Scientist: Which surface does this nanobody cover on its target, a Flavobacterium RelE/ParE family toxin from a type II toxin-antitoxin system?

The target sequence is MVDNRILVWDKLAFDQLKEMYDSLKMGGNLSYANRIKNSVLKTTKELLDNPYIFEQDRFKYDNDGSFRAFVKFKYREAYKITETQIRILRVRHTSREPIEY

The starting nanobody is QVQLVETGGGLVQAGGSLRLSCAASGNISDIDFLGWYRQAPGKQRELVAAIIDPWMIIYADSVQGRFTISRDNAKNAVYLQMNSLTPEDTAVYFCNAVMFWDVFGFPDQAYWGQGTQVTVSS

The two are predicted to dock like this:
């Protein structure tokens, strides 16, 4: 099977992950910040091999099944699967996830 | 030292396309980040698109779906294909390279091109 998808990060998602990292680092939790960052990035990269492995994003209004999400270390990453891309849309702490989009 | 040369700017009508090129020369073996920023008159310089080797591509929301960044490692070049241009895209576009980029770390050295003007007329 030939899979031509590429990973594309919306700037919002990249900024959210960076904000998480910077906040934990400033709080003296650099090792924990690195563990979360590396776990999220690794799981994101693995989506290229199996994009539908995680459940549909319950916070996505009118979801046709292409919007998915996973949780690592209480941070939820929402992504969209298209024919050519896996788009990373949001990375938020789970205490903030009730906001529909 | 790293030198960056932008080409491909110019005047184009709304709805049109341009392809920007940025060629890097010098000691380039350690470049991890290649990107395009733009600055319109009276505005702050903003990220347009970037490639962080080997797997992360980032686009600003305002260009997503219209612009495509790509890299040619054999030519040490980065390209920005700009489609469906609007007058809001009028700006000086700068190529940016960063050495030793840790995805969320502080850049150790950043290099900038001189900029290329893109003007989109209605």
């Amino acid at each position: 099977m030939v899979d031509n998808r590429i990973l594309v990060w919306d700037k919002l998602a990249f900024d959210q992950l960076k904000e998480m990292y910077d906040s934990l680092k400033m709080g003296g939790n650099l090792s924990y910040a690195n563990r979360i960052k590396n776990s999220v990035l690794k799981t994101t990269k693995e989506l290229l091999d199996n994009p539908y492995i995680f459940e549909q994003d319950r916070f996505k209004y009118d979801n046709d099944g292409s919007f998915r999400a996973f949780v690592k270390f209480k941070y939820r990453e929402a992504y969209k699967i298209t024919e050519t891309q896996i788009r990373i849309l949001r990375v938020r702490h789970t205490s903030r996830e009730p906001i529909e989009y | 030292q790293v030198q960056l040369v932008e080409t491909g700017g110019g005047l184009v009508q709304a709805g049109g396309s341009l392809r920007l090129s940025c060629a890097a020369s010098g000691n380039i073996s350690d470049i991890d980040f290649l990107g395009w920023y733009r600055q319109a008159p009276g505005k702050q310089r903003e990220l347009v698109a970037a490639i962080i080797d080997p797997w992360m591509i980032i686009y600003a929301d305002s260009v997503q779906g219209r612009f495509t960044i790509s890299r040619d490692n054999a030519k040490n070049a980065v390209y920005l294909q700009m489609n469906s241009l609007t007058p809001e895209d009028t700006a000086v576009y700068f190529c940016n390279a960063v050495m030793f980029w840790d995805v969320f770390g502080f850049p150790d050295q950043a290099y900038w091109g001189q900029g290329t003007q893109v003007t989109v007329s209605s």

Colleague: It covers a patch of helices and strands that mixes hydrophobic and polar side chains. All structures and binding effects here are computed rather than measured, so they may be mistaken.

Scientist: The first variant makes the nanobody replacements I57T and Y59F in CDR2 and F104M in CDR3, numbering sequentially along each chain. What happens?

Colleague: The start, our baseline, has no reliable placement on the target, so the old contacts are unknown. The predicted effect is negative. The variant cannot be placed either, leaving no structural explanation.

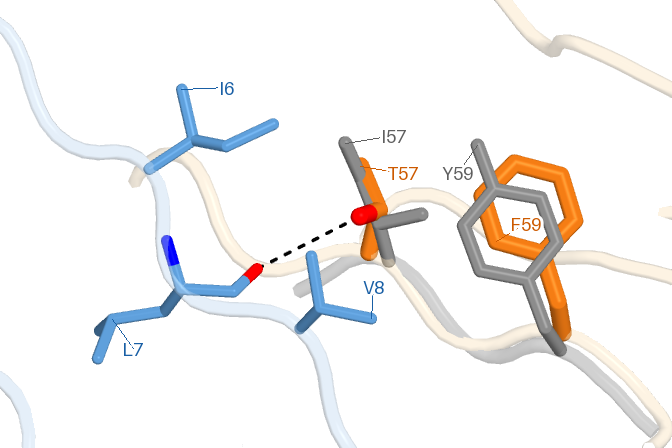
I57T and Y59F near target I6, L7 and V8, with old side chains gray, new ones orange and target residues blue. In every panel, a dashed line is a polar contact in that particular model; the text goes by what most predictions agree on, which may be fewer bonds.

Scientist: What about M56I and I57Y in CDR2?

Colleague: Again the old contacts are unknown, and the predicted effect is neutral. The placement stays uncertain, and the start remains the baseline.

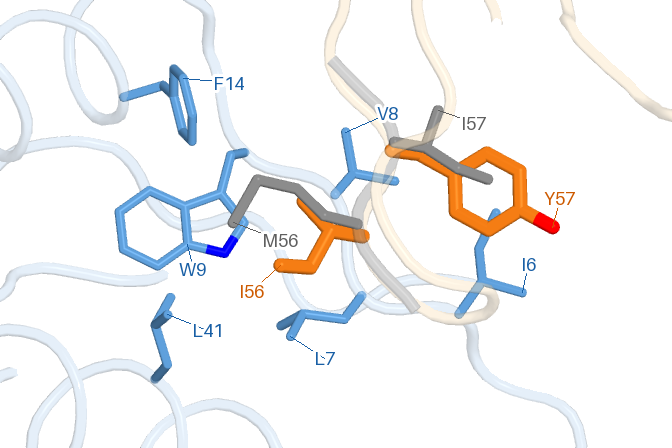
M56I and I57Y near target L7, W9, F14 and L41.

Scientist: And I52L in CDR2, with V103P and F104G in CDR3?

Colleague: Their predicted effect is negative. Proline restricts a backbone and glycine loosens it, but no dependable contacts show whether that matters here.

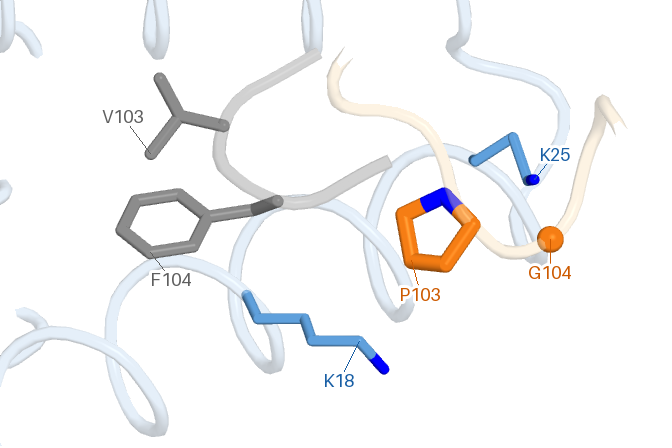
V103P and F104G near target K18 and K25, with the old binder overlaid on the new pose.

Scientist: How do I58V and Y59D in CDR2 fare?

Colleague: The predicted effect is neutral, still without a settled interface. Neither replacement is kept.

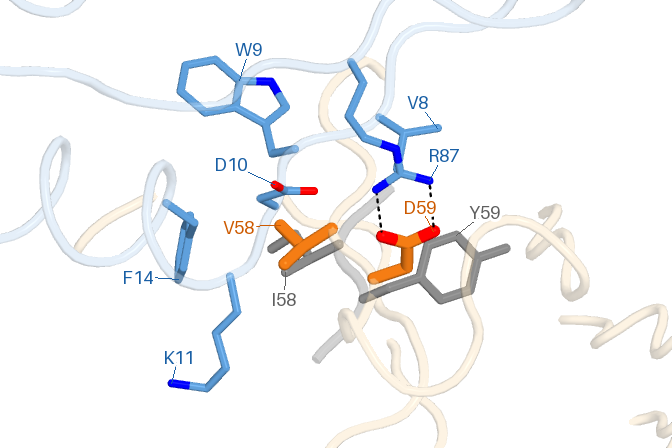
I58V and Y59D near target W9, D10, K11, F14 and R87.

Scientist: Suppose I58V comes with I28T in CDR1 and F100D in CDR3?

Colleague: The old residues have no known partners. The predicted effect is positive, and this becomes the baseline. The nanobody now has a credible position, with its V58 against target F14, while its T28 and D100 make no lasting contact. Valine plausibly suits that aromatic ring, but the previous variant also contains it, so it cannot take sole credit.

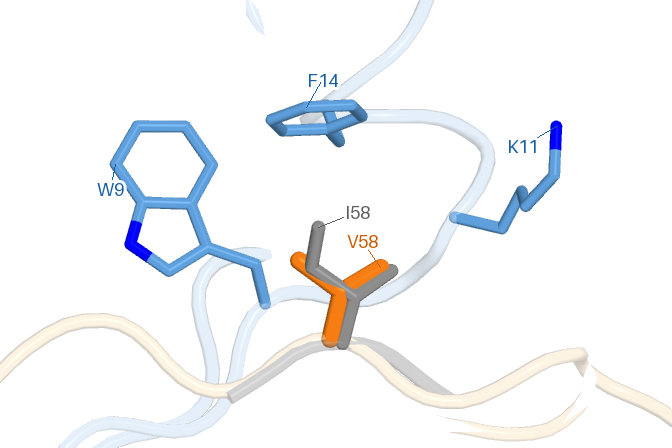
I58V near target W9, K11 and F14.

Scientist: What follows from V58N plus D102E in CDR3?

Colleague: Binder V58 rests against target F14, and binder D102 forms a salt bridge with target K37. The predicted effect is strongly negative, and the placement becomes unreliable. Polar asparagine may suit the ring poorly, or glutamate's extra length may misplace the charge.

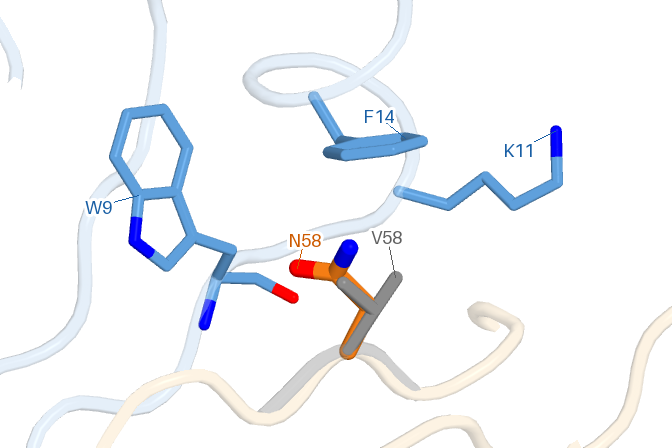
V58N near target W9, K11 and F14, with the variant overlaid on the earlier pose.

Scientist: And V58I with W101F in CDR3?

Colleague: Both old residues meet target F14, though W101 only grazes it. Here the predicted effect is negative. No trustworthy interface remains, so contacts cannot tell which of these conservative replacements matters.

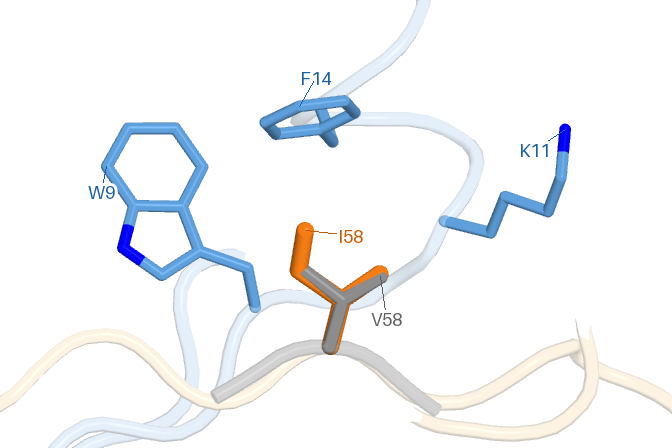
V58I near target W9, K11 and F14.

Scientist: What about M56K, V58I and F104Y together?

Colleague: Binder M56 lies against target W9 and F14, binder V58 against F14, and binder F104 against target F14, L17, K18 and Y21. The predicted effect is strongly negative, with no clear docking position. A charged lysine between aromatic rings may be costly, though the other replacements could contribute.

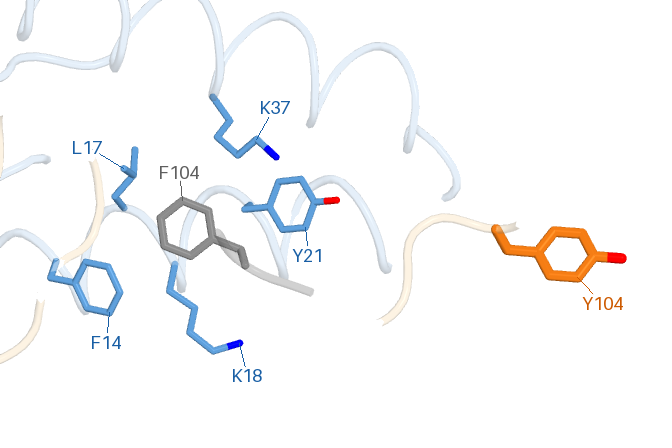
F104Y near target F14, L17, K18 and Y21, with the variant overlaid on the earlier pose.

Scientist: What do D53I in CDR2 and D102L do?

Colleague: Binder D53 has no consistent partner, while D102 has its salt bridge to target K37. The predicted effect is strongly positive, making this the baseline. Binder I53 still lacks a partner, and L102 makes a backbone hydrogen bond to K37. Binder I57 gains a backbone pairing with target L7, framework L47 reaches target F14, and binder W101 meets target L41, while binder F104 leaves target F14 and K18. Removing two negative charges may help the loops settle on a partly hydrophobic surface, and the salt bridge appears dispensable.

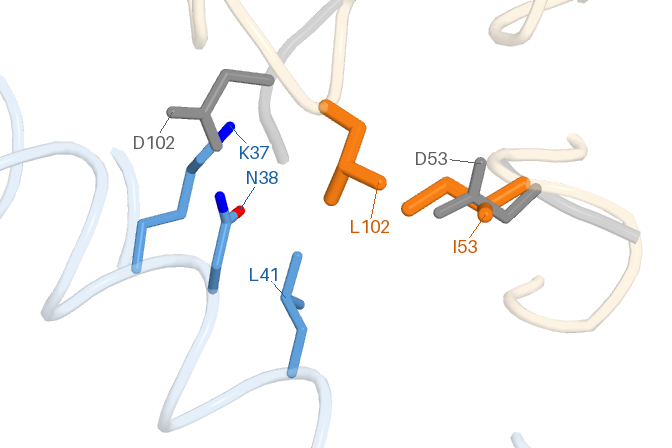
D53I and D102L with target K37, N38 and L41, the old binder overlaid on the new pose.

Scientist: How about P54D in CDR2 and G105L in CDR3?

Colleague: Binder P54 has no stable contact, and G105 just brushes target Y21, N34 and K37. This pair's predicted effect is negative. Binder L105 meets target K18, and binder V58, W101 and L102 gain target K11, L17 and Y21 respectively. However, binder L47 loses target F14, and binder I57 and Y59 lose backbone bonds to target L7 and W9. The added packing probably cannot repay the lost strand pairing.

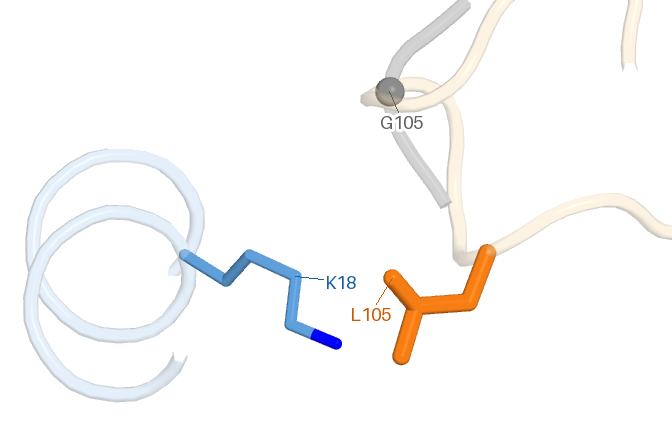
G105L near target K18, with the old binder overlaid on the new pose.

Scientist: And P54D and G105L with W55G in CDR2?

Colleague: Binder W55 lies across target L7, L41 and K45. Against the baseline, the predicted effect is strongly negative, and the nanobody has no dependable position. Only W55G separates this from the previous variant, which suggests that the large ring is an anchor glycine cannot replace.

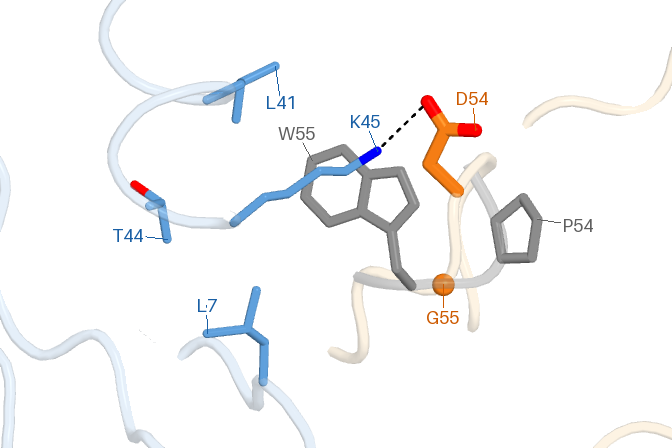
W55G and P54D with target L7, L41, T44 and K45.

Scientist: What happens with Y59L and L102Y?

Colleague: Binder Y59 touches target V8 and pairs with the backbone of target W9 and K11, while binder L102 bonds to target K37. The predicted effect is positive, and both replacements join the baseline. L59 preserves the tyrosine's contacts, as backbone pairing needs no ring. Y102 makes backbone hydrogen bonds to target N34, K37 and N38 and nestles against N38 and L41, while binder F106 gains K37. These additions suggest position 102 contributes, although it is not changed alone.

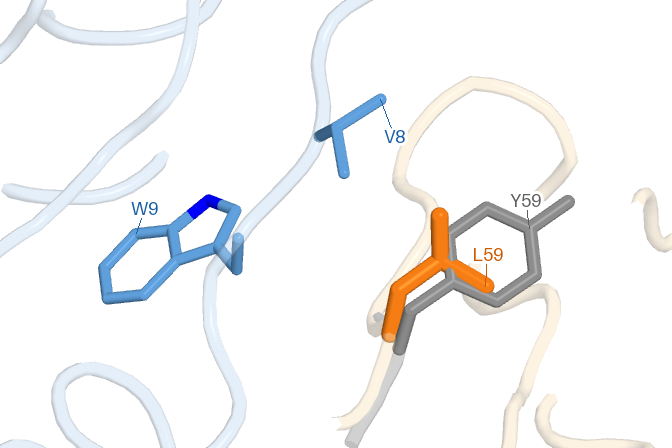
Y59L near target V8 and W9.

Scientist: What about I52S with G105L?

Colleague: Binder I52 sits against target F14, and binder G105 now makes a backbone hydrogen bond to target N34. A strongly negative effect is predicted. S52 holds no contact, and L105 meets target K18. Binder W101 trades target K37 and L41 for K18 and Y21, and binder L47 loses F14. Serine probably thins the hydrophobic cover on F14, while leucine may displace CDR3.

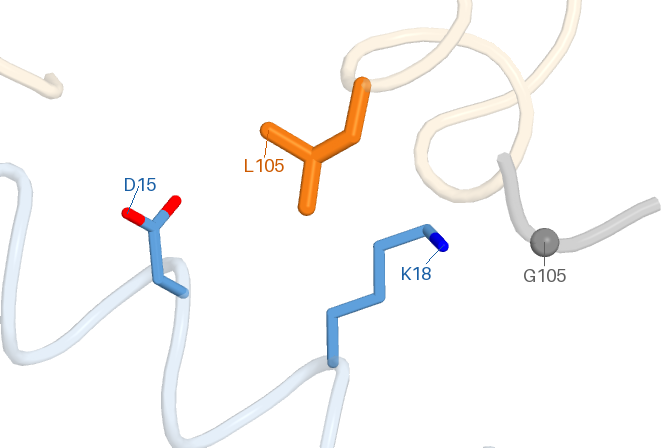
G105L near target D15 and K18, with the old binder overlaid on the new pose.

Scientist: And G105L with its CDR3 neighbor, F106E?

Colleague: Beside G105's bond to target N34, binder F106 spans target F14, L17, K18, Y21 and K37. The predicted effect is strongly negative. Neither new residue keeps a partner, and binder F33, W101 and Y102 lose contacts with target F14, K37 and N34 respectively. Despite the nearby lysines, glutamate seems a poor substitute for a broad hydrophobic ring, though G105L may share the blame.

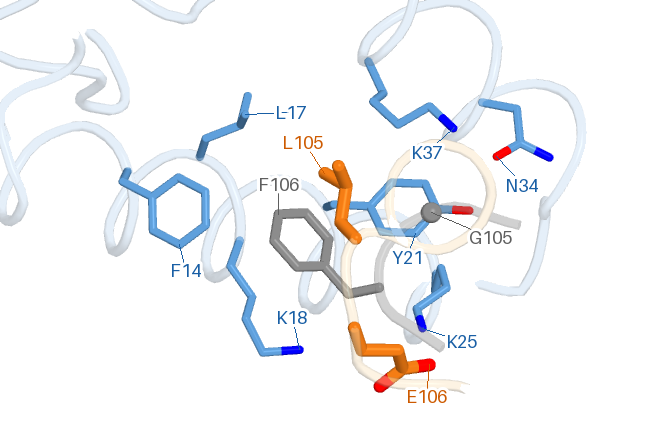
G105L and F106E with target F14, L17, K18, Y21, N34 and K37.

Scientist: How do P54D and Y102L fare?

Colleague: Binder P54 still has no regular partner, whereas Y102 engages target N34, K37, N38 and L41. Together their predicted effect is negative. L102 lies against target Y21 and K37, and binder W101 gains target L17. Binder L47 loses target F14, and binder W55 and I57 lose target L7. Either replacement might shift the nanobody away from the strand.

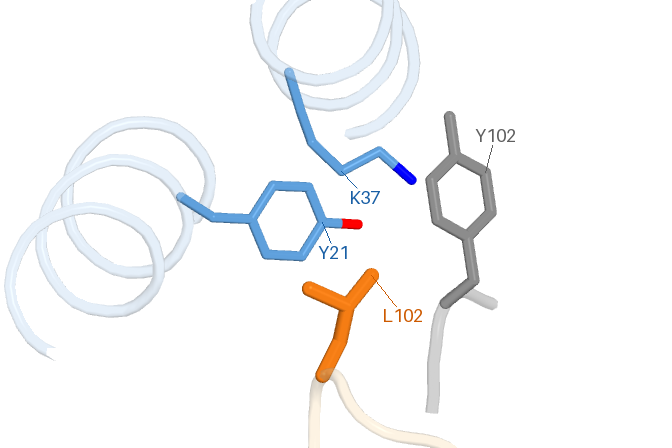
Y102L near target Y21 and K37, with the old binder overlaid on the new pose.

Scientist: And Y102L with F106D?

Colleague: Binder Y102 grips the target helix around N38, and binder F106 covers target F14, L17, K18, Y21 and K37. The predicted effect is strongly negative. L102 again meets Y21 and K37, while D106 holds nothing. Binder I57, W101 and V103 lose backbone bonds to target L7, K37 and N34 respectively. Both variants with an acid at 106 fare very poorly, suggesting that the ring matters, though neither isolates it.

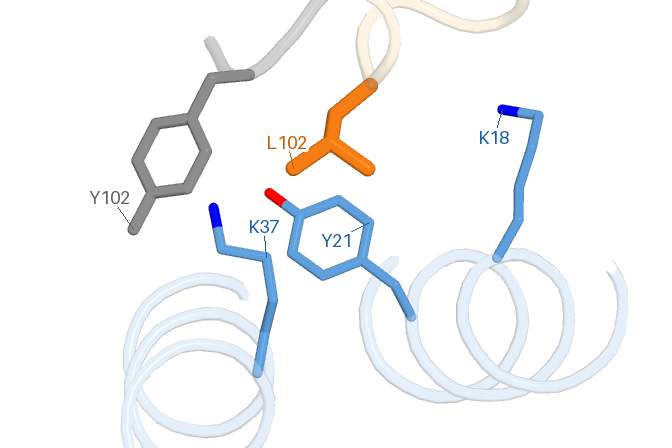
Y102L with target K18, Y21 and K37, the old binder overlaid on the new pose.

Scientist: Which design is best overall?

Colleague: It is the baseline carrying I28T, D53I, I58V, Y59L, F100D and D102Y, whose combined predicted effect against the start is strongly positive.

Its sequence is QVQLVETGGGLVQAGGSLRLSCAASGNTSDIDFLGWYRQAPGKQRELVAAIIIPWMIVLADSVQGRFTISRDNAKNAVYLQMNSLTPEDTAVYFCNAVMDWYVFGFPDQAYWGQGTQVTVSS

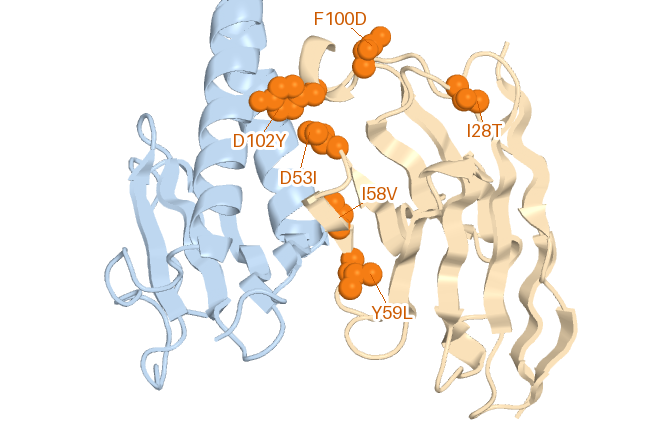
The final complex, with the target pale blue, the binder pale orange and side chains that differ from the start as orange spheres.

Scientist: So what does this target want from a binder?

Colleague: The predictions favor hydrophobic cover around target F14, supplied by binder F33, L47, I52, M56, V58, W101 and F106. They also favor backbone pairing of binder positions 57 and 59 with target L7, W9 and K11, where leucine or tyrosine can serve at 59. Large rings suit three binder sites: W55 over target L7, L41 and K45, Y102 beside target N38, and F106 against target L17 and Y21. Glycine at binder 105 appears to help CDR3 hydrogen-bond to target N34.

Mostly from combined replacements, the predictions argue against polar or charged side chains around target F14, stripping those rings, leucine at 105, and gaining side-chain contacts at the expense of strand pairing.